# Designing a minibinder for a Nudix hydrolase domain-containing protein

The target is a Nudix hydrolase domain-containing protein from the Terrabacteria group.

Target sequence: MTEIIRKLRVAAYAVIVDDDRILLSRWLGPERPRWILPGGGIDHGEDPYDAVIREVFEETGYRAEVQRLLGIQSARGPLNLDGDDLDYHRLRVLYEAKVVGGELTFEVGGSTDRAAWVPLADVPALDHVESVDAGLELYRNRPANGRPTGLG

Starting binder: QKLSFFSFEEFKEAAKEYIKENGLSPAFENMFSPIYEQLKQAAKGPKNLSEAEKKEYMKEFLKKIIRKILLH

The predicted pose of the binder on its target:
């Protein structure tokens, strides 16, 4: 119980922008629902490219095509999981993608409960997680090193 | 459509027990309603469960979805 367990989790997320709107999922966070980029954890042996396509379909109903790698974001913090205290490190692979098929539908029985096209201008007023801001920074600035600065 | 297979009151009881049993944050109580909606949509199992079996089903669902939420 007093031991801290280090855990690294790799996930892949998509920045999908069309007609000045971004596709977001609503994550059922522990305190309140919040909007996130579509995406999630990479399964063992799964390529991040494939993971982001799978997660976009699961959460939004759309088939996505990856356009490019935007960058990698890292976040670290405590997490209590199954009674264990974790030093939990999230490594987020962020892709630009586009919708090439499917239709908007909502995930059933998962950690997200809806998805929407949100006008980019409305995102600052939306209750969203910081990784949305990191993804949009990378999408807008396209740094050669793929590192979000957090400075806008 | 599977309306009323699990009542919200039945779900809340199981969820509070699950949170206590697993030392989870009481902040999850804010999420009981939206998680319950996910349960209603996902429940595809047998319709003739005893009260004990319903509670166990709901706790297994909670285990799965909360892990997905926390590990996201």

All structures and binding changes described here are computational predictions, and none has been confirmed by measurement.

## Helix 1 and the C-terminus

What does Asn22Asp do in the binder's first helix? It is predicted to weaken binding sharply, so the starting design remains the incumbent, the best design so far. Asn22 only grazes target Asn80 and Gly83, and the aspartate variant cannot be placed reliably on the target. Repulsion from nearby target Asp82 is one possible cause.

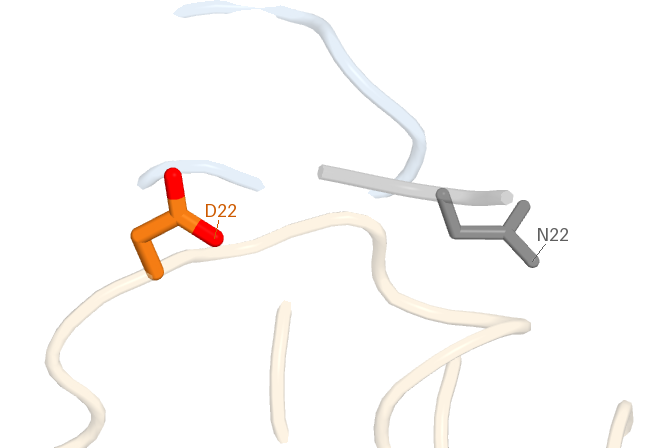
Asn22Asp laid onto the earlier design's pose, with the old side chain gray and the new one orange; target residues, blue in close-ups, are too distant to be drawn here. These views use one predicted model apiece and draw its polar contacts as dashes; the description keeps to bonds found in a majority of the models.

How does His72Lys fare at the binder's C-terminus? This mutation is predicted to strengthen binding and gives a new incumbent. Histidine hydrogen-bonds to target Tyr13 and the Gly39 backbone, and lies against Trp27 and Ile36. Lysine gives up Tyr13 but keeps the others, adding a salt bridge to target Glu59 and a hydrogen bond from its own backbone to Arg90. A long side chain with a positive tip probably suits this site because it can pass the hydrophobic residues and reach the acid.

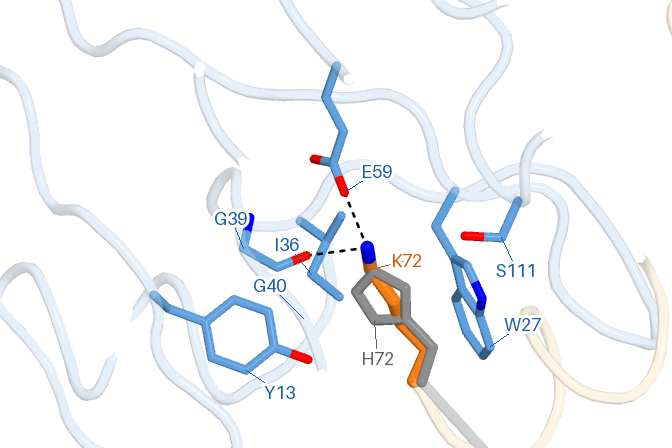
His72Lys with target Tyr13, Trp27, Ile36, Gly39 and Glu59.

## Along the three helices

What follows from Gln38Leu in binder helix 2? Binding is predicted to weaken greatly, and the incumbent stands. Glutamine hydrogen-bonds to the backbone of target Gly110 and Thr112 and rests against Gly109 and Asp113. Leucine has no polar group to offer that backbone and touches only target Leu28. A new bond from binder Lys68 to target Gly109 evidently does not compensate.

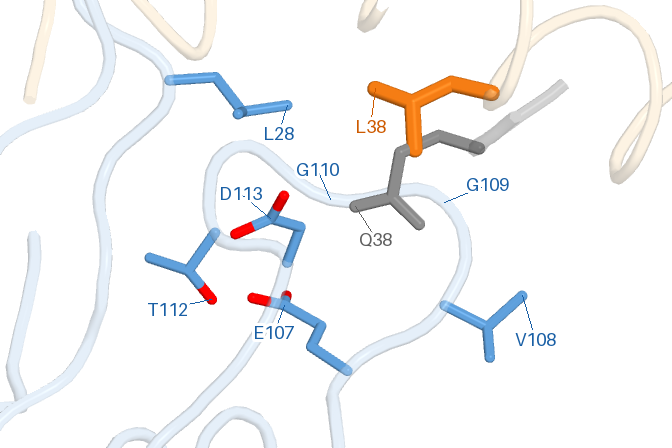
Gln38Leu with target Leu28, Gly109, Gly110, Thr112 and Asp113.

How does the design respond to Leu70Tyr, near the end of helix 3? The step is predicted to weaken binding and is dropped. Tyrosine keeps leucine's contacts with target Leu79, Leu81 and Arg90 and also reaches Pro30, while binder Lys68 gains a bond to target Gly109. However, two backbone hydrogen bonds disappear, from binder Phe28 to target Pro30 and from binder Leu71 to target Tyr88. The larger ring may push its neighbours out of position.

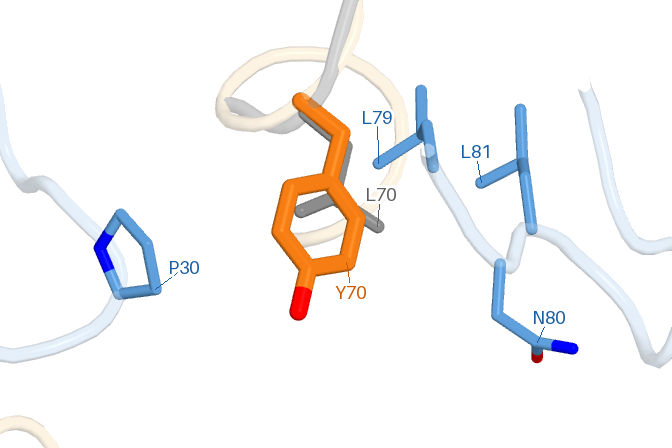
Leu70Tyr with target Pro30, Leu79, Asn80 and Leu81.

What is the effect of Lys20Ala in helix 1? Predicted binding is about the same, and the incumbent keeps its lysine. Neither residue makes lasting contact with the target, so removing the charge and most of the side chain seems to cost the interface nothing.

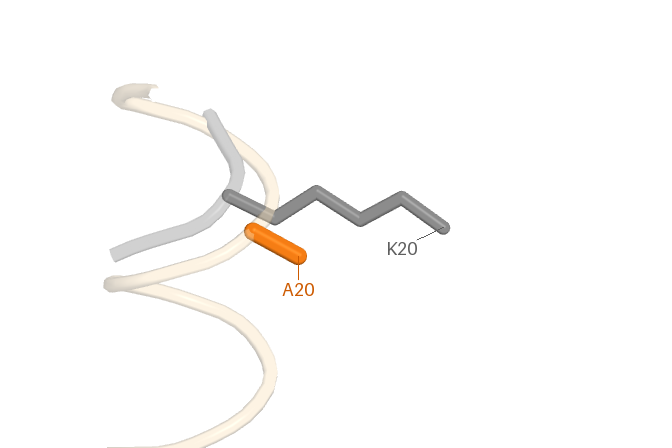
Lys20Ala, with no target residue near enough to draw.

And Asn22Ile, in the same helix? It leaves predicted binding essentially unchanged and is not kept. Isoleucine trades asparagine's glancing contacts for packing against target Asp82, and binder Phe28 loses its backbone bond to target Pro30. Since a hydrophobic residue is tolerated here, the trouble with aspartate more likely lies in its charge than in the loss of the amide.

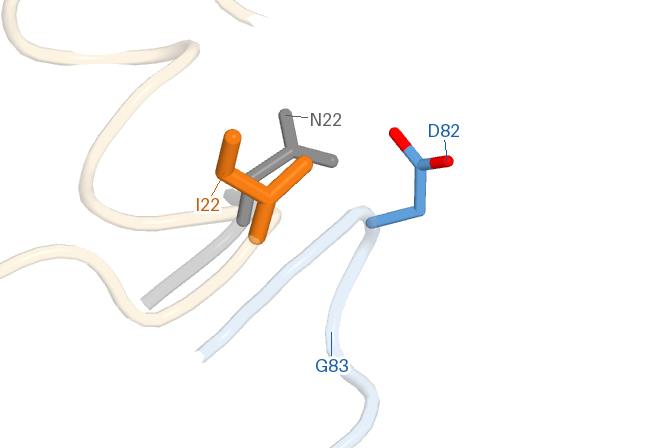
Asn22Ile with target Asp82 and Gly83.

What happens with Ile69His in helix 3? The mutation is predicted to weaken binding severely and is discarded. Ile69 sits against target Trp27, Leu28, Gly29 and Ser111, with its backbone hydrogen-bonded to Trp27. The histidine variant has no dependable bound pose, so its contacts cannot be compared. A flat, polar ring is plausibly a poor substitute for a branched hydrocarbon on this partly hydrophobic surface.

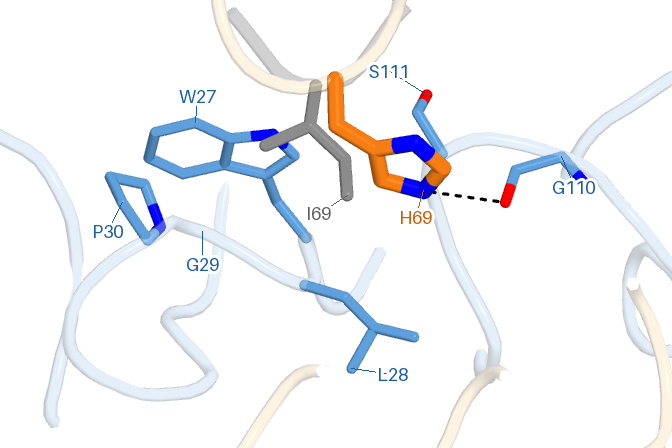
Ile69His with target Trp27, Leu28, Gly29, Pro30, Gly110 and Ser111.

How does Asn30Ser turn out in helix 2? Serine is predicted to weaken binding, so asparagine stays. Both hydrogen-bond to the backbone of target Glu31, but the neighbouring binder Met31 loses its contact with that glutamate. The shorter side chain may hold the target loop in a less favorable position, though so small a difference explains the result only partly.

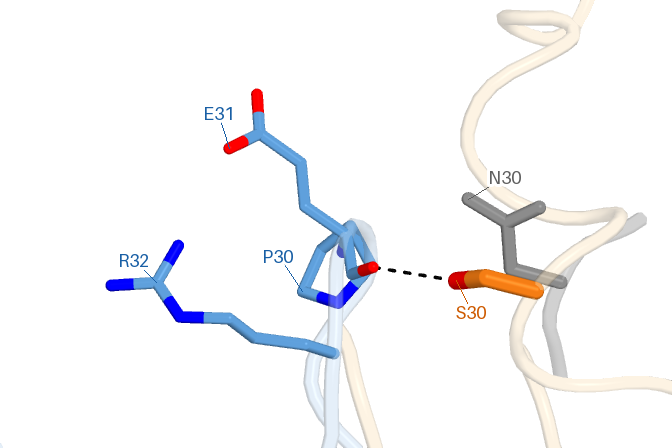
Asn30Ser with target Pro30, Glu31 and Arg32.

What comes of Lys68Asn in helix 3? No appreciable change in binding is predicted, and the incumbent is retained. Lysine brushes target Gly109, Gly110 and Ser111, while asparagine brushes only Ser111. Such light contacts apparently contribute little.

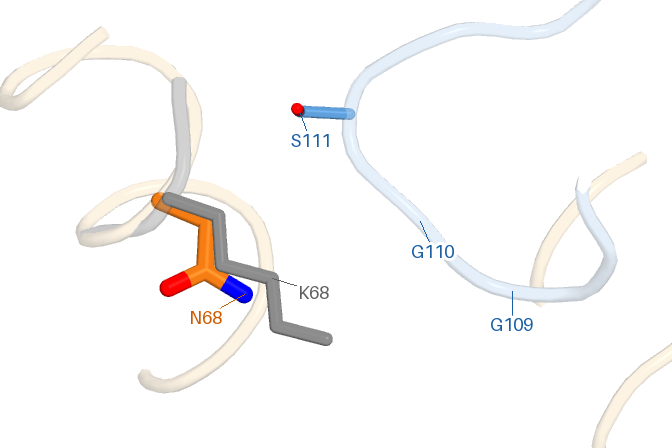
Lys68Asn with target Gly109, Gly110 and Ser111.

## Helix 2 and the end of the chain

What does Met31Ile do in binder helix 2? It is predicted to strengthen binding, and joins Lys72 in a new incumbent. Methionine spreads across the target from Leu28 to Pro33, whereas isoleucine concentrates on Leu28, Arg32 and Pro33. Elsewhere, binder Gln38 gains a bond to the target Glu107 backbone and packing on Val108, at the expense of packing on Gly109 and its bond to Gly110. Binder Lys68 also bonds to target Gly109. A compact, less flexible side chain may seat the helix better even though it touches less of the target.

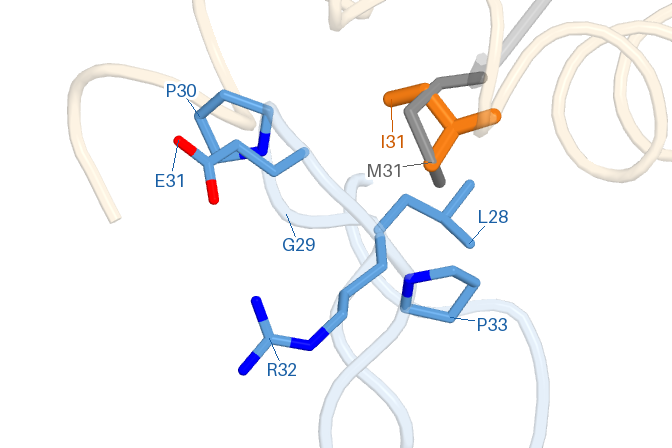
Met31Ile with the target stretch from Leu28 to Pro33.

How does Lys72Arg compare at the C-terminus? Binding is predicted to weaken, and lysine is retained. Arginine preserves lysine's interactions, including the salt bridge to target Glu59, and adds a hydrogen bond to the Leu37 backbone. The contacts therefore do not explain the loss. The broad guanidinium group may fit less comfortably than lysine's small amino tip.

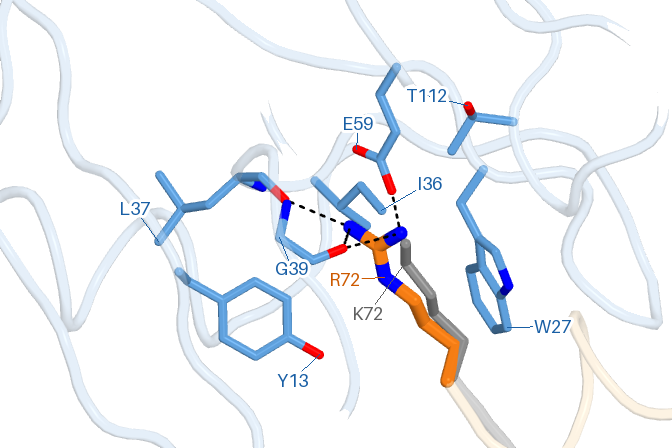
Lys72Arg with target Tyr13, Trp27, Ile36, Leu37, Gly39 and Glu59.

What about Gln38Arg in helix 2? This step is predicted to weaken binding by a wide margin and is set aside. The incumbent's glutamine bonds to the backbone of target Glu107, Gly109 and Thr112. Arginine bonds to Glu107, Gly110 and Thr112 and still lies against Val108 and Asp113, but binder Gln41 loses target Val108 and binder Phe61 loses target Gly109. These shifts hardly account for so large a drop. Together with the leucine result, they suggest that the loop needs a hydrogen-bonding side chain of about glutamine's size.

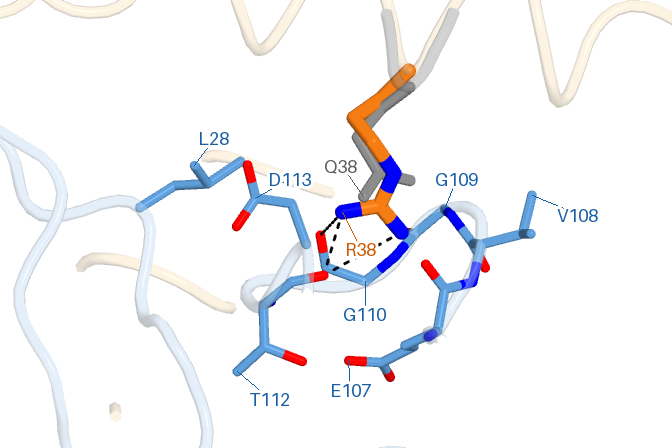
Gln38Arg with target Leu28 and loop residues including Glu107, Val108, Gly109, Gly110 and Thr112.

Where does Ile31Leu leave the design? Leucine is predicted to weaken binding, so the incumbent holds. It keeps isoleucine's contacts and adds target Gly29 and Pro30, while binder Ile65 and Lys68 gain packing on target Gly109 and Gly110, respectively. Binder Phe28 loses its backbone bond to target Pro30, although the same loss was tolerated with Asn22Ile. The two isomers differ in where they branch, which suggests that shape matters more here than breadth of contact.

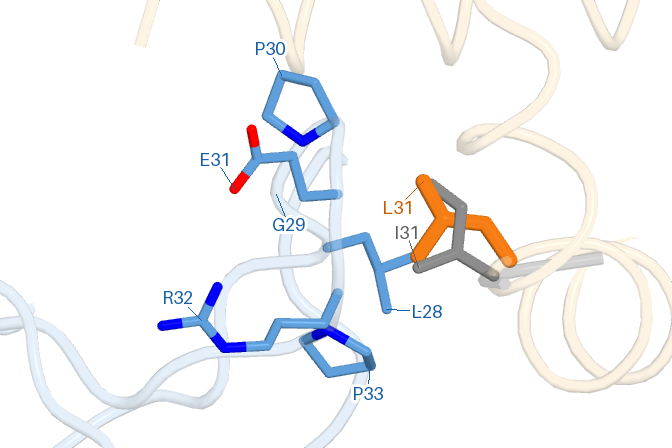
Ile31Leu with target Leu28, Gly29, Pro30, Arg32 and Pro33.

And Ile31Gln at the same position? Here the mutation is predicted to weaken binding, and isoleucine stays. Glutamine hydrogen-bonds to the backbone of target Gly29 and Arg32 but no longer covers target Leu28. Binder Gln38 also loses its packing on target Val108, and binder Lys68 its bond to target Gly109. The new polar bonds seem not to repay the loss of isoleucine's hydrophobic fit.

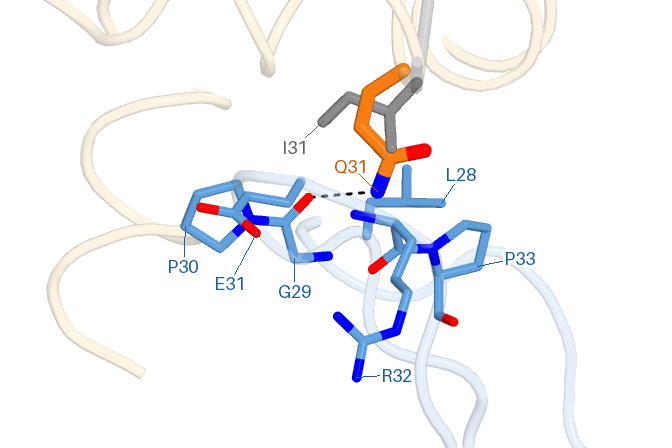
Ile31Gln with target Leu28, Gly29, Arg32 and Pro33.

What is the result of Phe28Met, earlier in binder helix 2? Methionine is predicted to strengthen binding and is carried forward with Ile31 and Lys72. Like phenylalanine, it rests on target Pro30 and forms a backbone-to-backbone hydrogen bond with it. The differences lie elsewhere: binder Leu70 now reaches target Pro30, and binder Gln38 regains its bond to the target Gly110 backbone. A slimmer, more flexible side chain may let both helices settle closer to the target.

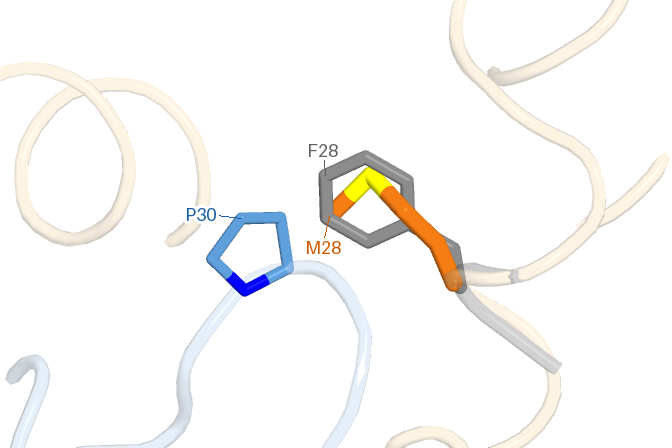
Phe28Met with target Pro30.

## The connecting loop and the surrounding helices

What does Pro46Leu do in the loop between helices 2 and 3? Predicted binding stays level, and the mutation is not adopted. Neither residue touches the target consistently. Binder Gln38 loses its bond to target Gly110 and its packing on Asp113, apparently at little cost.

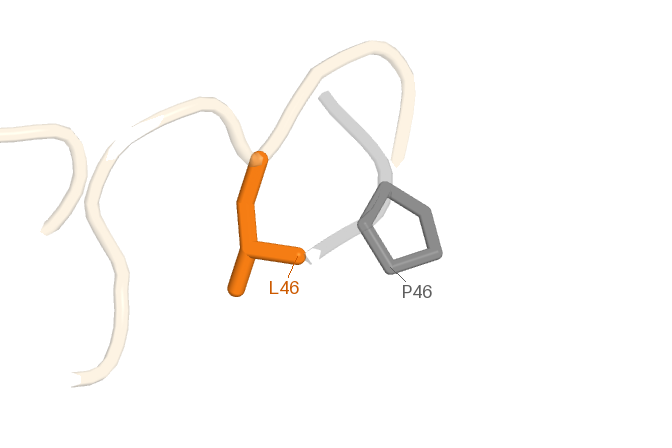
Pro46Leu, with no target residue within drawing range.

How does Lys64Arg fare in helix 3? The two designs are predicted to bind about equally, so the incumbent stands. Lysine has no persistent target contact, and arginine merely skims target Gly109. The charge is conserved, and the new contact is probably too light to matter.

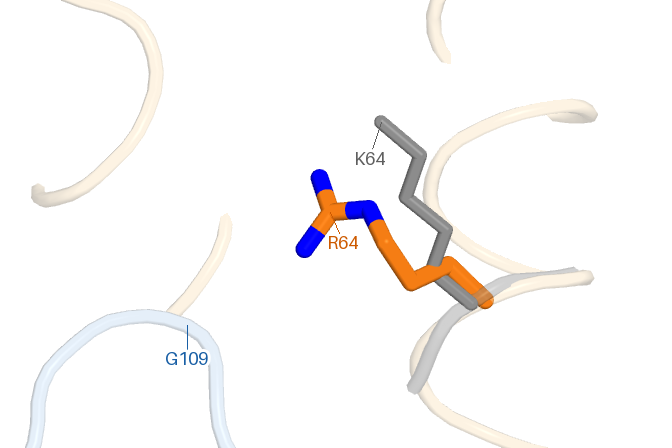
Lys64Arg with target Gly109.

What follows from Ile19Val in helix 1? The step makes no clear difference to predicted binding, and isoleucine remains. Neither side chain engages the target steadily, so trimming one carbon leaves the contact surface much as it was.

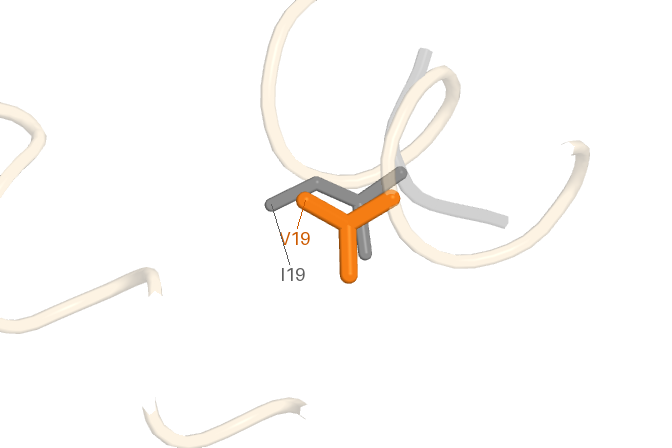
Ile19Val, with no target residue close enough to show.

What is the effect of Ile35Leu in helix 2? Binding is predicted to be much the same, and the incumbent is unchanged. Leucine turns a faint contact with target Leu28 into proper packing, but binder Gln38 loses target Val108 and binder Phe61 loses target Gly109. The gain and the losses may simply cancel.

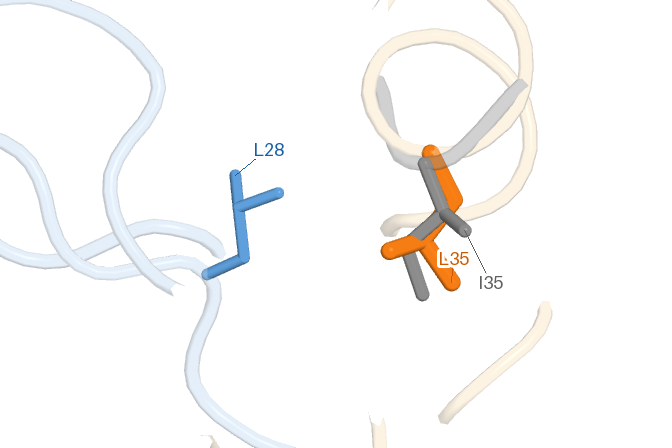
Ile35Leu with target Leu28.

## The interface as a whole

The best design carries His72Lys, Met31Ile and Phe28Met. It is predicted to bind far more strongly than the starting design, and its interface is modelled with confidence.

Final binder: QKLSFFSFEEFKEAAKEYIKENGLSPAMENIFSPIYEQLKQAAKGPKNLSEAEKKEYMKEFLKKIIRKILLK

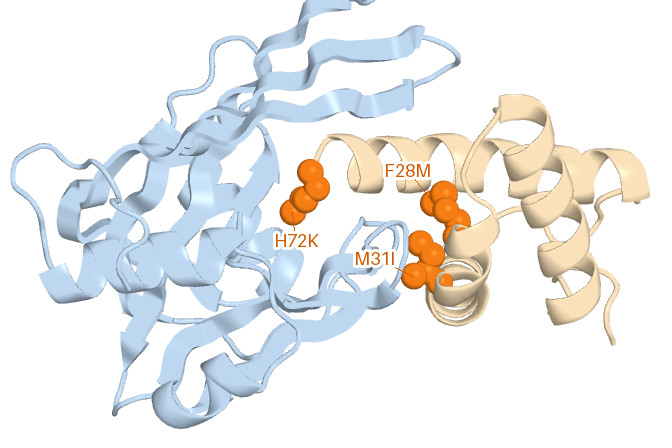
The whole final complex, with the target pale blue, the binder pale orange and the side chains that differ from the start as orange spheres.

On binder helix 2, the predictions favor flexible methionine at 28 against target Pro30, asparagine at 30 bonding to the target Glu31 backbone, and compact isoleucine at 31 against target Leu28, Arg32 and Pro33. They strongly favor glutamine at binder position 38, whose amide bonds to the backbone of the target loop from Glu107 to Thr112.

At the binder's C-terminal end, they favor branched hydrocarbon side chains: Ile69 against target Trp27 and Leu28, and Leu70 against target Pro30, Leu79 and Leu81. Position 72 does best with lysine, which reaches target Glu59. Binder Leu71, bonded through its backbone to target Arg9 and Tyr88, and binder Arg67, paired with target Asp82, also belong to the interface but are untested.

Binder positions 19, 20, 35, 46, 64 and 68 tolerate the substitutions tried. The predictions argue most strongly against aspartate at 22, leucine or arginine at 38 and histidine at 69, and also against serine at 30, leucine or glutamine at 31, tyrosine at 70 and arginine at 72. Overall, they favor side chains whose size and shape match each site over ones that simply reach more of the target.